The target is a ribonuclease P protein component from a Saprospiraceae bacterium: MADLNLGSNQRLKHQKLIARLFKEGHSLFSYPFKLLWLPVESRSGSPFLFSVSIPKKTFPLAVQRNRLKRQTREAFRLQQLDIPEYPGRSVALMYIYVGKEAISYTSIDRSIRYLTKLLKKSIRKSNPPDV

The starting binder is a nanobody, numbered sequentially rather than by an antibody scheme: QVQLQESGGGLVQPGGSLRLSCAASGSISGILIKGWYRQTPGNQRELVATIEPYDRKIYADSLKGRFTISRENAENTVYLQMNSLKPEDTAIYYCKYLIERSVLDFEDYWGQGTQVTVSS

Modelled complex:
């Protein structure tokens, strides 16, 4: 039985890694998200480090941001077994909400699923074959 | 400062076709979505179509099959081909770009609109 919980070792919290992600990260897009991703040094064996950013400028109330964060986290949690592995490294992920209004969970879920597909394709291109 | 200018509107008979274009002024980076909306008097603007990176296109269900969105990357231009036009398609058509101006700074930019009138 798969455990789909997102533990603290699977969350992107390190300021230096976040700064690298903005500086060096690859980007993918599916409204309402921009996804930044970057292979980073492996941490505690986790295949990924997850984060979501909801701009305060667009959503000044914390309750609004926290709802969107929870919905995004839930959609990602249900997709996490499909997140591709990067051999020897973890994949840092930041989902940045670009919409001006909150949208339905169904729309969030659709975007996260599409971004997971794009991420698989992008990682395959960035991880040349072993020879 | 980003300015969007629509063109290609006008008067057309039912069953006719029009092609709208929208161009952004100057050299622009950070465009995430290009789209078309329309508005009739007394109503809110409604989505017509959007185009995302890698040519992912989204249409309003009622307009699917009659309207086609496309783009020119080199000129920051978006097009709307409107076929089989009906009187109910009469509206002001607006283009909209969603642009990332700087890190985490996302803004919608709207054109001034172009009138499309479908009447016999």
């Amino acid at each position: 039985m798969a455990d789909l919980n997102l533990g603290s070792n699977q969350r992107l919290k390190h300021q230096k890694l976040i700064a690298r992600l903005f500086k060096e990260g690859h980007s993918l897009f599916s409204y309402p998200f921009k996804l930044l991703w970057l292979p980073v040094e492996s941490r505690s064996g986790s295949p990924f480090l997850f984060s979501v950013s909801i701009p305060k400028k667009t959503f000044p109330l914390a309750v609004q941001r926290n709802r969107l964060k929870r919905q995004t986290r839930e959609a990602f949690r249900l997709q996490q077994l499909d997140i591709p592995e990067y051999p020897g490294r973890s994949v840092a992920l930041m989902y940045i909400y670009v919409g001006k209004e909150a949208i339905s969970y169904t729309s969030i879920d659709r975007s996260i699923r599409y971004l997971t597909k794009l991420l698989k394709k992008s990682i395959r291109k960035s991880n040349p074959p072993d020879v | 400062q980003v300015q969007l200018q629509e063109s290609g509107g006008g008067l057309v008979q039912p069953g006719g076709s029009l092609r709208l274009s929208c161009a952004a002024s100057g050299s622009i980076s950070g465009i995430l979505i290009k789209g078309w909306y329309r508005q009739t008097p007394g109503n809110q603007r409604e989505l017509v179509a959007t185009i995302e990176p890698y040519d992912r296109k989204i249409y309003a269900d009622s307009l699917k099959g009659r309207f086609t969105i496309s783009r020119e990357n080199a000129e920051n231009t978006v097009y709307l081909q409107m076929n089989s036009l009906k009187p109910e398609d009469t509206a002001i058509y607006y283009c909209k770009y969603l642009i990332e101006r700087s890190v985490l700074d996302f803004e919608d930019y709207w054109g001034q609109g172009t009138q499309v009138t479908v009447s016999s």

The site spans target strands and neighbouring loops and helices. CDR1 and CDR2 gather around target Phe29, while CDR3 reaches target Phe22, Tyr31, Lys34, Lys57, Ile96, Val98 and Lys100. Residues belong to the binder unless marked as the target's. All structures and binding effects here are computed, not measured. Each design modifies the parent, the best design so far.

## Design 1

What follows from aspartate in place of Leu32 and glutamine in place of Glu107?

Result: The pair is predicted to be harmful, and the parent stays. Leu32 rests against target Phe29, whereas aspartate finds no steady partner. Glu52 also leaves that ring, though Ile31 reaches it. Position 107 only grazes target Lys100 either way, so losing the hydrophobic leucine is the likelier cause.

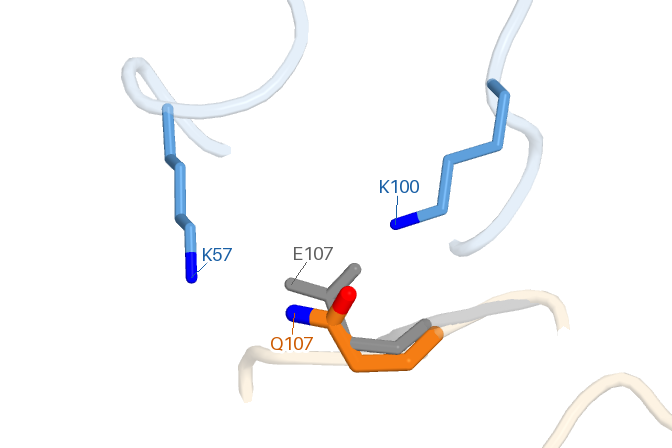
Glutamine (orange) in place of Glu107 (gray), with target Lys57 and Lys100 (blue). The close-ups each come from a single predicted structure, whose polar contacts are dashed; the text follows the consensus of the predictions, so the two can differ.

## Design 2

How does CDR3 respond to glycine in place of Val103 and isoleucine in place of Phe106?

Result: These substitutions are predicted to be very harmful and are dropped. In the parent, Val103 covers target Phe22, while Phe106 lies against target Ile96 and Val98 and makes a backbone hydrogen bond to target Lys100. The variant cannot be placed reliably, perhaps because both hydrophobic side chains shrink.

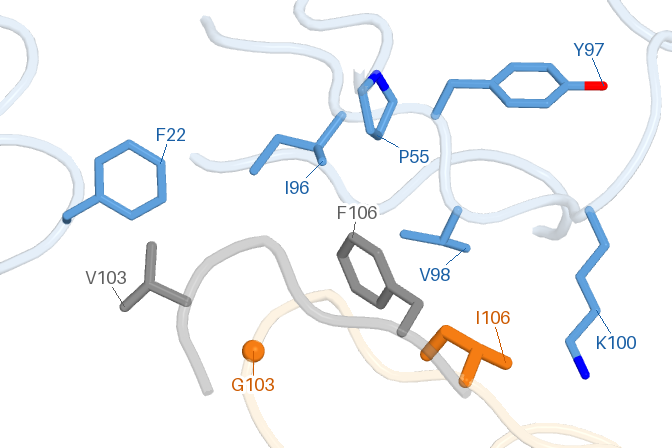
Isoleucine at 106 and glycine at 103, with target Phe22, Ile96 and Val98.

## Design 3

What about phenylalanine in place of both Tyr54 and Asp108?

Result: Predicted to be helpful, this pair forms the new parent. Tyr54 has no steady contact, but Phe54, lacking the hydroxyl, settles against target Leu28 and Leu118. Where Asp108 only brushes target Lys100, Phe108 meets both that lysine and target Tyr31. Each ring plausibly buries more nonpolar surface.

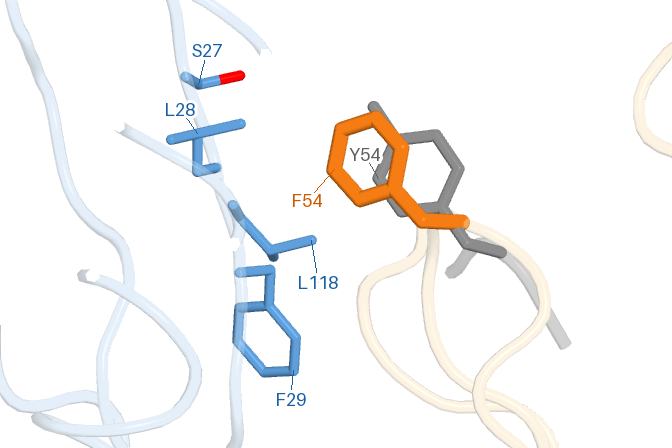
Phenylalanine in place of Tyr54, with target Leu28, Phe29 and Leu118.

## Design 4

What is the effect of glutamine in place of Glu100 and isoleucine in place of Leu104?

Result: The change is predicted to be harmful and is not kept. The salt bridge from position 100 to target Lys34 becomes a hydrogen bond. Isoleucine loses leucine's contacts with target Phe22 and Ile96, merely skimming target Ser53 and Pro55. Lost charge, altered branching or both could be responsible.

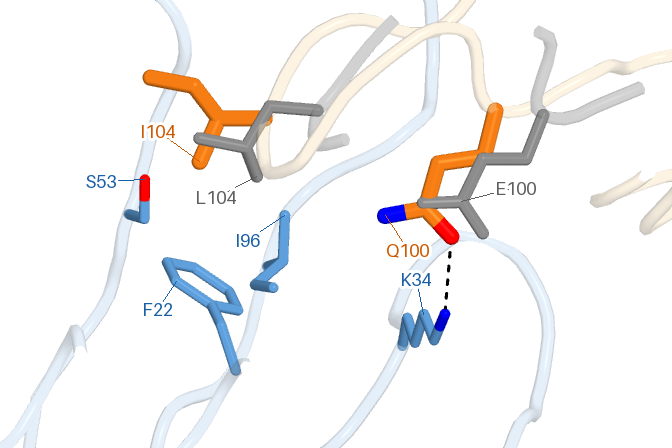
Isoleucine at 104 and glutamine at 100, with target Phe22, Lys34 and Ile96.

## Design 5

How does leucine in place of Glu52 fare with tyrosine in place of Phe108?

Result: Together they are predicted to be very harmful, so the parent stands. Glu52 lies against target Phe29, and Phe108 against target Tyr31 and Lys100. With no dependable model of the variant complex, the contacts cannot explain the loss.

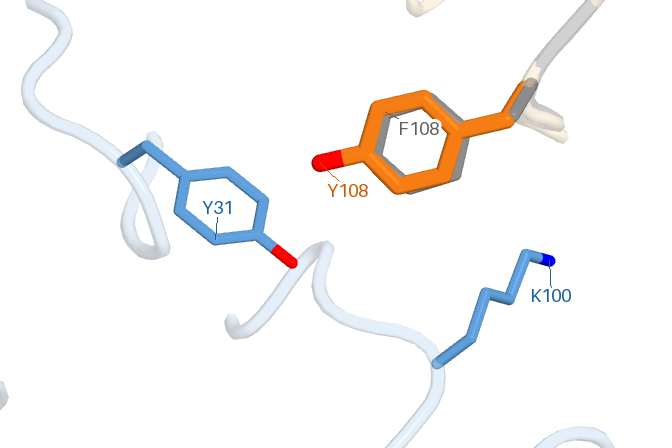
Tyrosine in place of Phe108, laid onto the parent's pose, with target Tyr31 and Lys100.

## Design 6

What happens with glutamate in place of Phe106 and isoleucine in place of Phe108?

Result: This is predicted to be very harmful and is set aside. Two rings disappear from the interface, and no convincing pose remains. A charge beside hydrophobic target Ile96 and Val98 is probably costly, although neither substitution is tested alone.

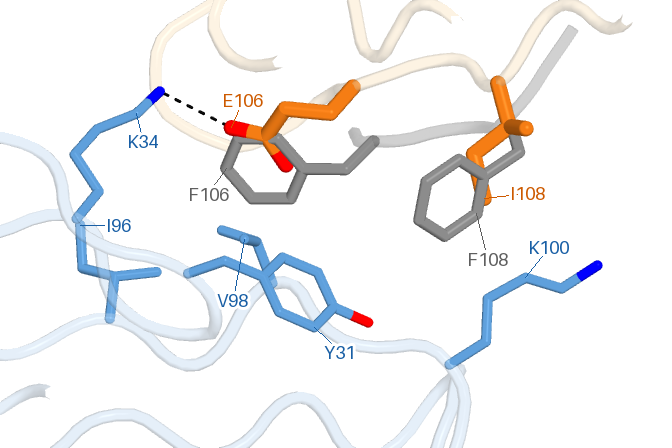
Glutamate at 106 and isoleucine at 108, with target Tyr31, Ile96 and Val98.

## Design 7

What comes of tryptophan in place of Phe54 and leucine in place of Phe108?

Result: The combination is predicted to be very harmful, and both phenylalanines stay. The variant's placement is uncertain. Tryptophan may be too bulky beside target Leu28 and Leu118, and leucine offers no flat face to target Tyr31.

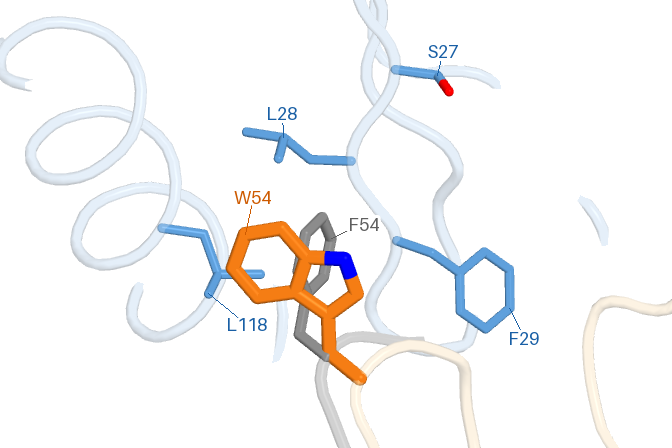
Tryptophan in place of Phe54, with target Leu28, Phe29 and Leu118.

## Design 8

How do glycine in place of Arg101 and asparagine in place of Phe106 compare with the parent?

Result: They are predicted to be very harmful and are discarded. Removing Arg101 should ease repulsion from target Lys57, yet no reliable complex emerges. Polar asparagine may suit target Ile96 and Val98 poorly, and glycine may loosen the loop.

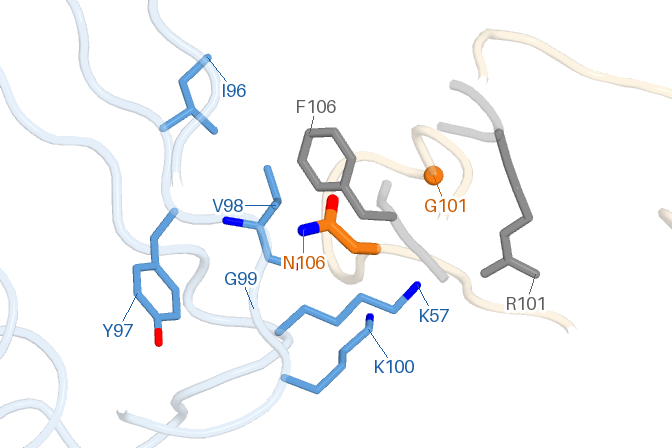
Asparagine at 106 and glycine at 101, laid onto the parent's pose, with target Lys57, Ile96 and Val98.

## Design 9

What do threonine in place of Ile58 and aspartate in place of Phe108 do?

Result: The pair is predicted to be harmful, leaving the parent unchanged. Position 58 has no steady contact in either form. Aspartate gives up target Tyr31 and scarcely reaches target Lys100, suggesting that Phe108 contributes to the gain in Design 3.

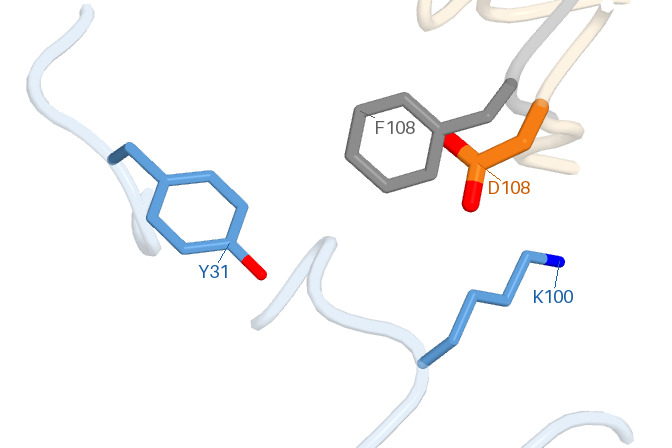
Aspartate in place of Phe108, with target Tyr31 and Lys100.

## Design 10

What about isoleucine in place of Leu32 and tyrosine in place of Phe106?

Result: Though conservative, these substitutions are predicted to be very harmful and are dropped. Leu32 meets target Phe29 and Phe106 meets target Ile96 and Val98, but the variant has no trustworthy pose. Since even aspartate at 32 leaves a pose intact in Design 1, suspicion falls on the added hydroxyl at 106.

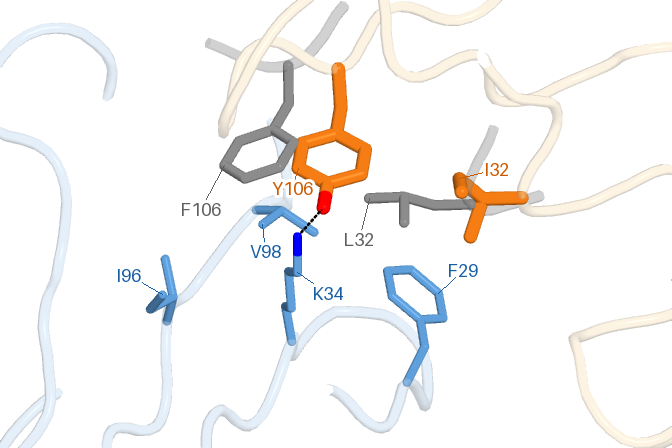
Tyrosine at 106 and isoleucine at 32, with target Phe29, Ile96 and Val98.

## Design 11

What follows from arginine in place of Ile33 and glutamate in place of Asp105?

Result: The change is predicted to be very harmful, so the parent remains. The variant cannot be positioned with confidence. Arginine may bring unwelcome charge and bulk to target Phe29 and Tyr31, where Ile33 sits, while the longer glutamate could disturb the salt bridge to target Lys57.

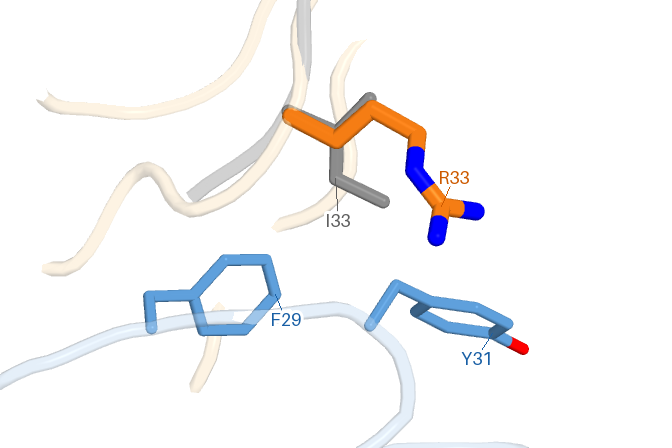
Arginine in place of Ile33, laid onto the parent's pose, with target Phe29 and Tyr31.

## Design 12

How does CDR2 respond to glycine in place of Asp55 and isoleucine in place of its own Lys57?

Result: This pair is predicted to be helpful and is carried forward. Neither old residue steadily touches the target, nor does Ile57, and Gly55 only grazes target Tyr114. Phe54, however, gains contact with target Phe29, so the benefit may come indirectly from a loop adjustment.

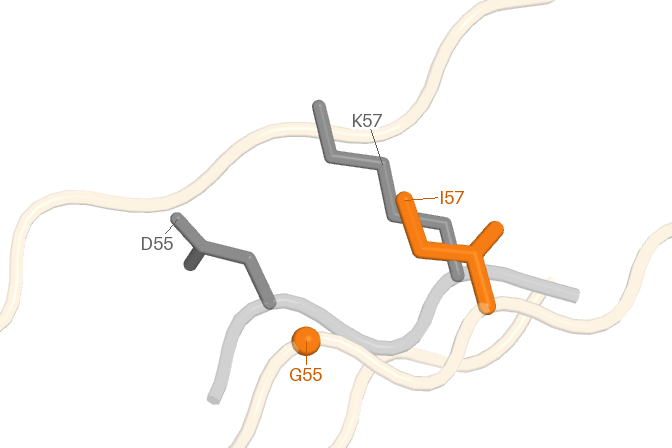
Glycine in place of Asp55 and isoleucine in place of Lys57, with no target residue close enough to draw.

## Design 13

What happens with methionine in place of Ile33 and leucine in place of Pro53?

Result: The combination is predicted to be helpful and becomes the parent. Met33 keeps contact with target Tyr31, but both positions leave target Phe29, and CDR3 loses some packing. In exchange, Glu52 hydrogen-bonds to target Ser30, and Arg56 gains backbone-mediated hydrogen bonds with target Tyr31 and Tyr114. Removing the rigid proline may let CDR2 resettle.

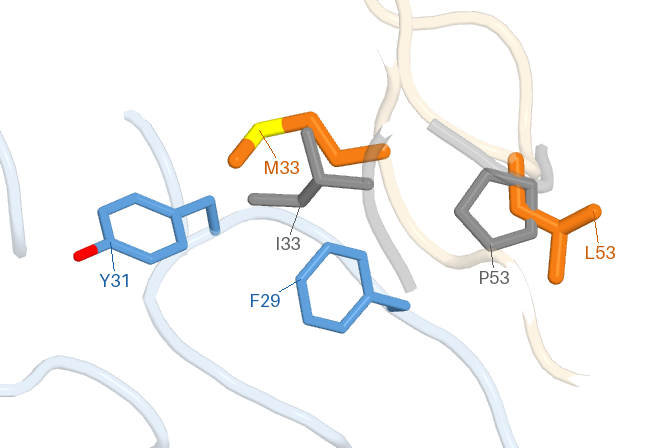
Methionine at 33 and leucine at 53, with target Phe29 and Tyr31.

## Design 14

What is the effect of lysine in place of Val103 and phenylalanine in place of Leu104?

Result: They are predicted to be harmless but no improvement, so the parent stays. Lysine trades packing against target Phe22 for a hydrogen bond to its backbone. Phe104 retains target Phe22 and Ile96 and adds target Leu36. Gains and losses may cancel.

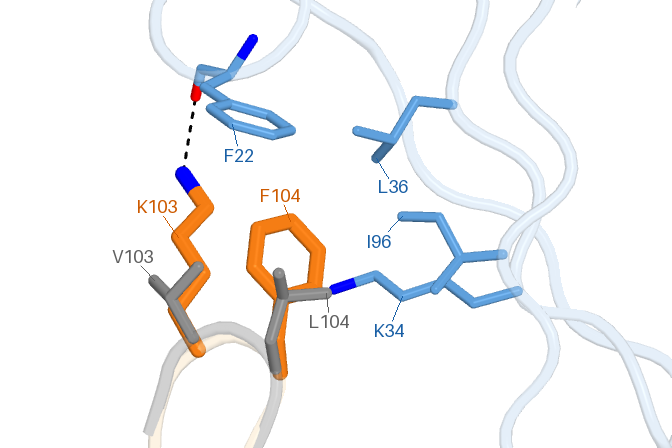
Phenylalanine at 104 and lysine at 103, with target Phe22, Leu36 and Ile96.

## Design 15

How does threonine in place of Ile58 fare with tyrosine in place of Asp105?

Result: Predicted to be harmless, the pair changes little and is not adopted. Asp105 no longer holds its salt bridge in this parent, and neither position steadily contacts the target before or after, which probably explains the tolerance.

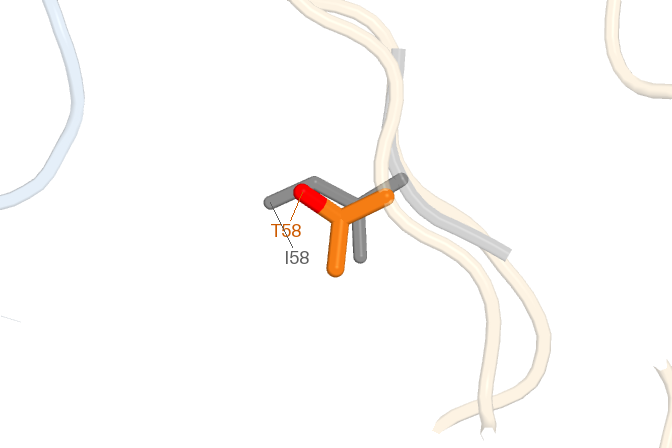
Threonine in place of Ile58, with no target residue close enough to draw.

## What the predictions favor

Design 13 is best overall, with far better predicted binding than the start: QVQLQESGGGLVQPGGSLRLSCAASGSISGILMKGWYRQTPGNQRELVATIELFGRIIYADSLKGRFTISRENAENTVYLQMNSLKPEDTAIYYCKYLIERSVLDFEFYWGQGTQVTVSS

It carries Met33, Leu53, Phe54, Gly55, Ile57 and Phe108, and its interface is modelled with confidence.

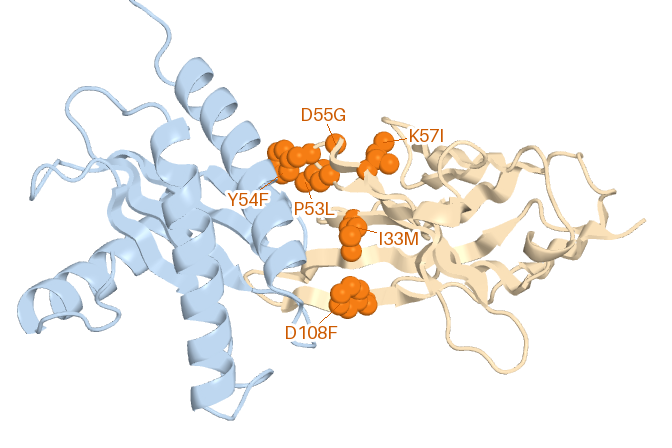
The final complex, with the target pale blue, the binder pale orange and the substituted side chains as orange spheres.

The predictions favor broad hydrophobic coverage: Leu32, Met33 and Leu98 over target Phe29 and Tyr31, and leucine or phenylalanine at 104 against target Phe22 and Ile96. Phenylalanine is preferred at 54 beside target Leu28 and Leu118, at 106 beside target Val98, and at 108 beside target Tyr31. Polar support comes from the salt bridge between Glu100 and target Lys34 and from hydrogen bonds made by Glu52 and Arg56. Positions 58 and 105 appear tolerant in the final design.

Because the substitutions come in pairs, individual preferences are inferences. The predictions argue most consistently against replacing Phe106 or Phe108, and also discourage charge at 32 or 33, leucine at 52, tryptophan at 54, a neutral residue at 100 and isoleucine at 104.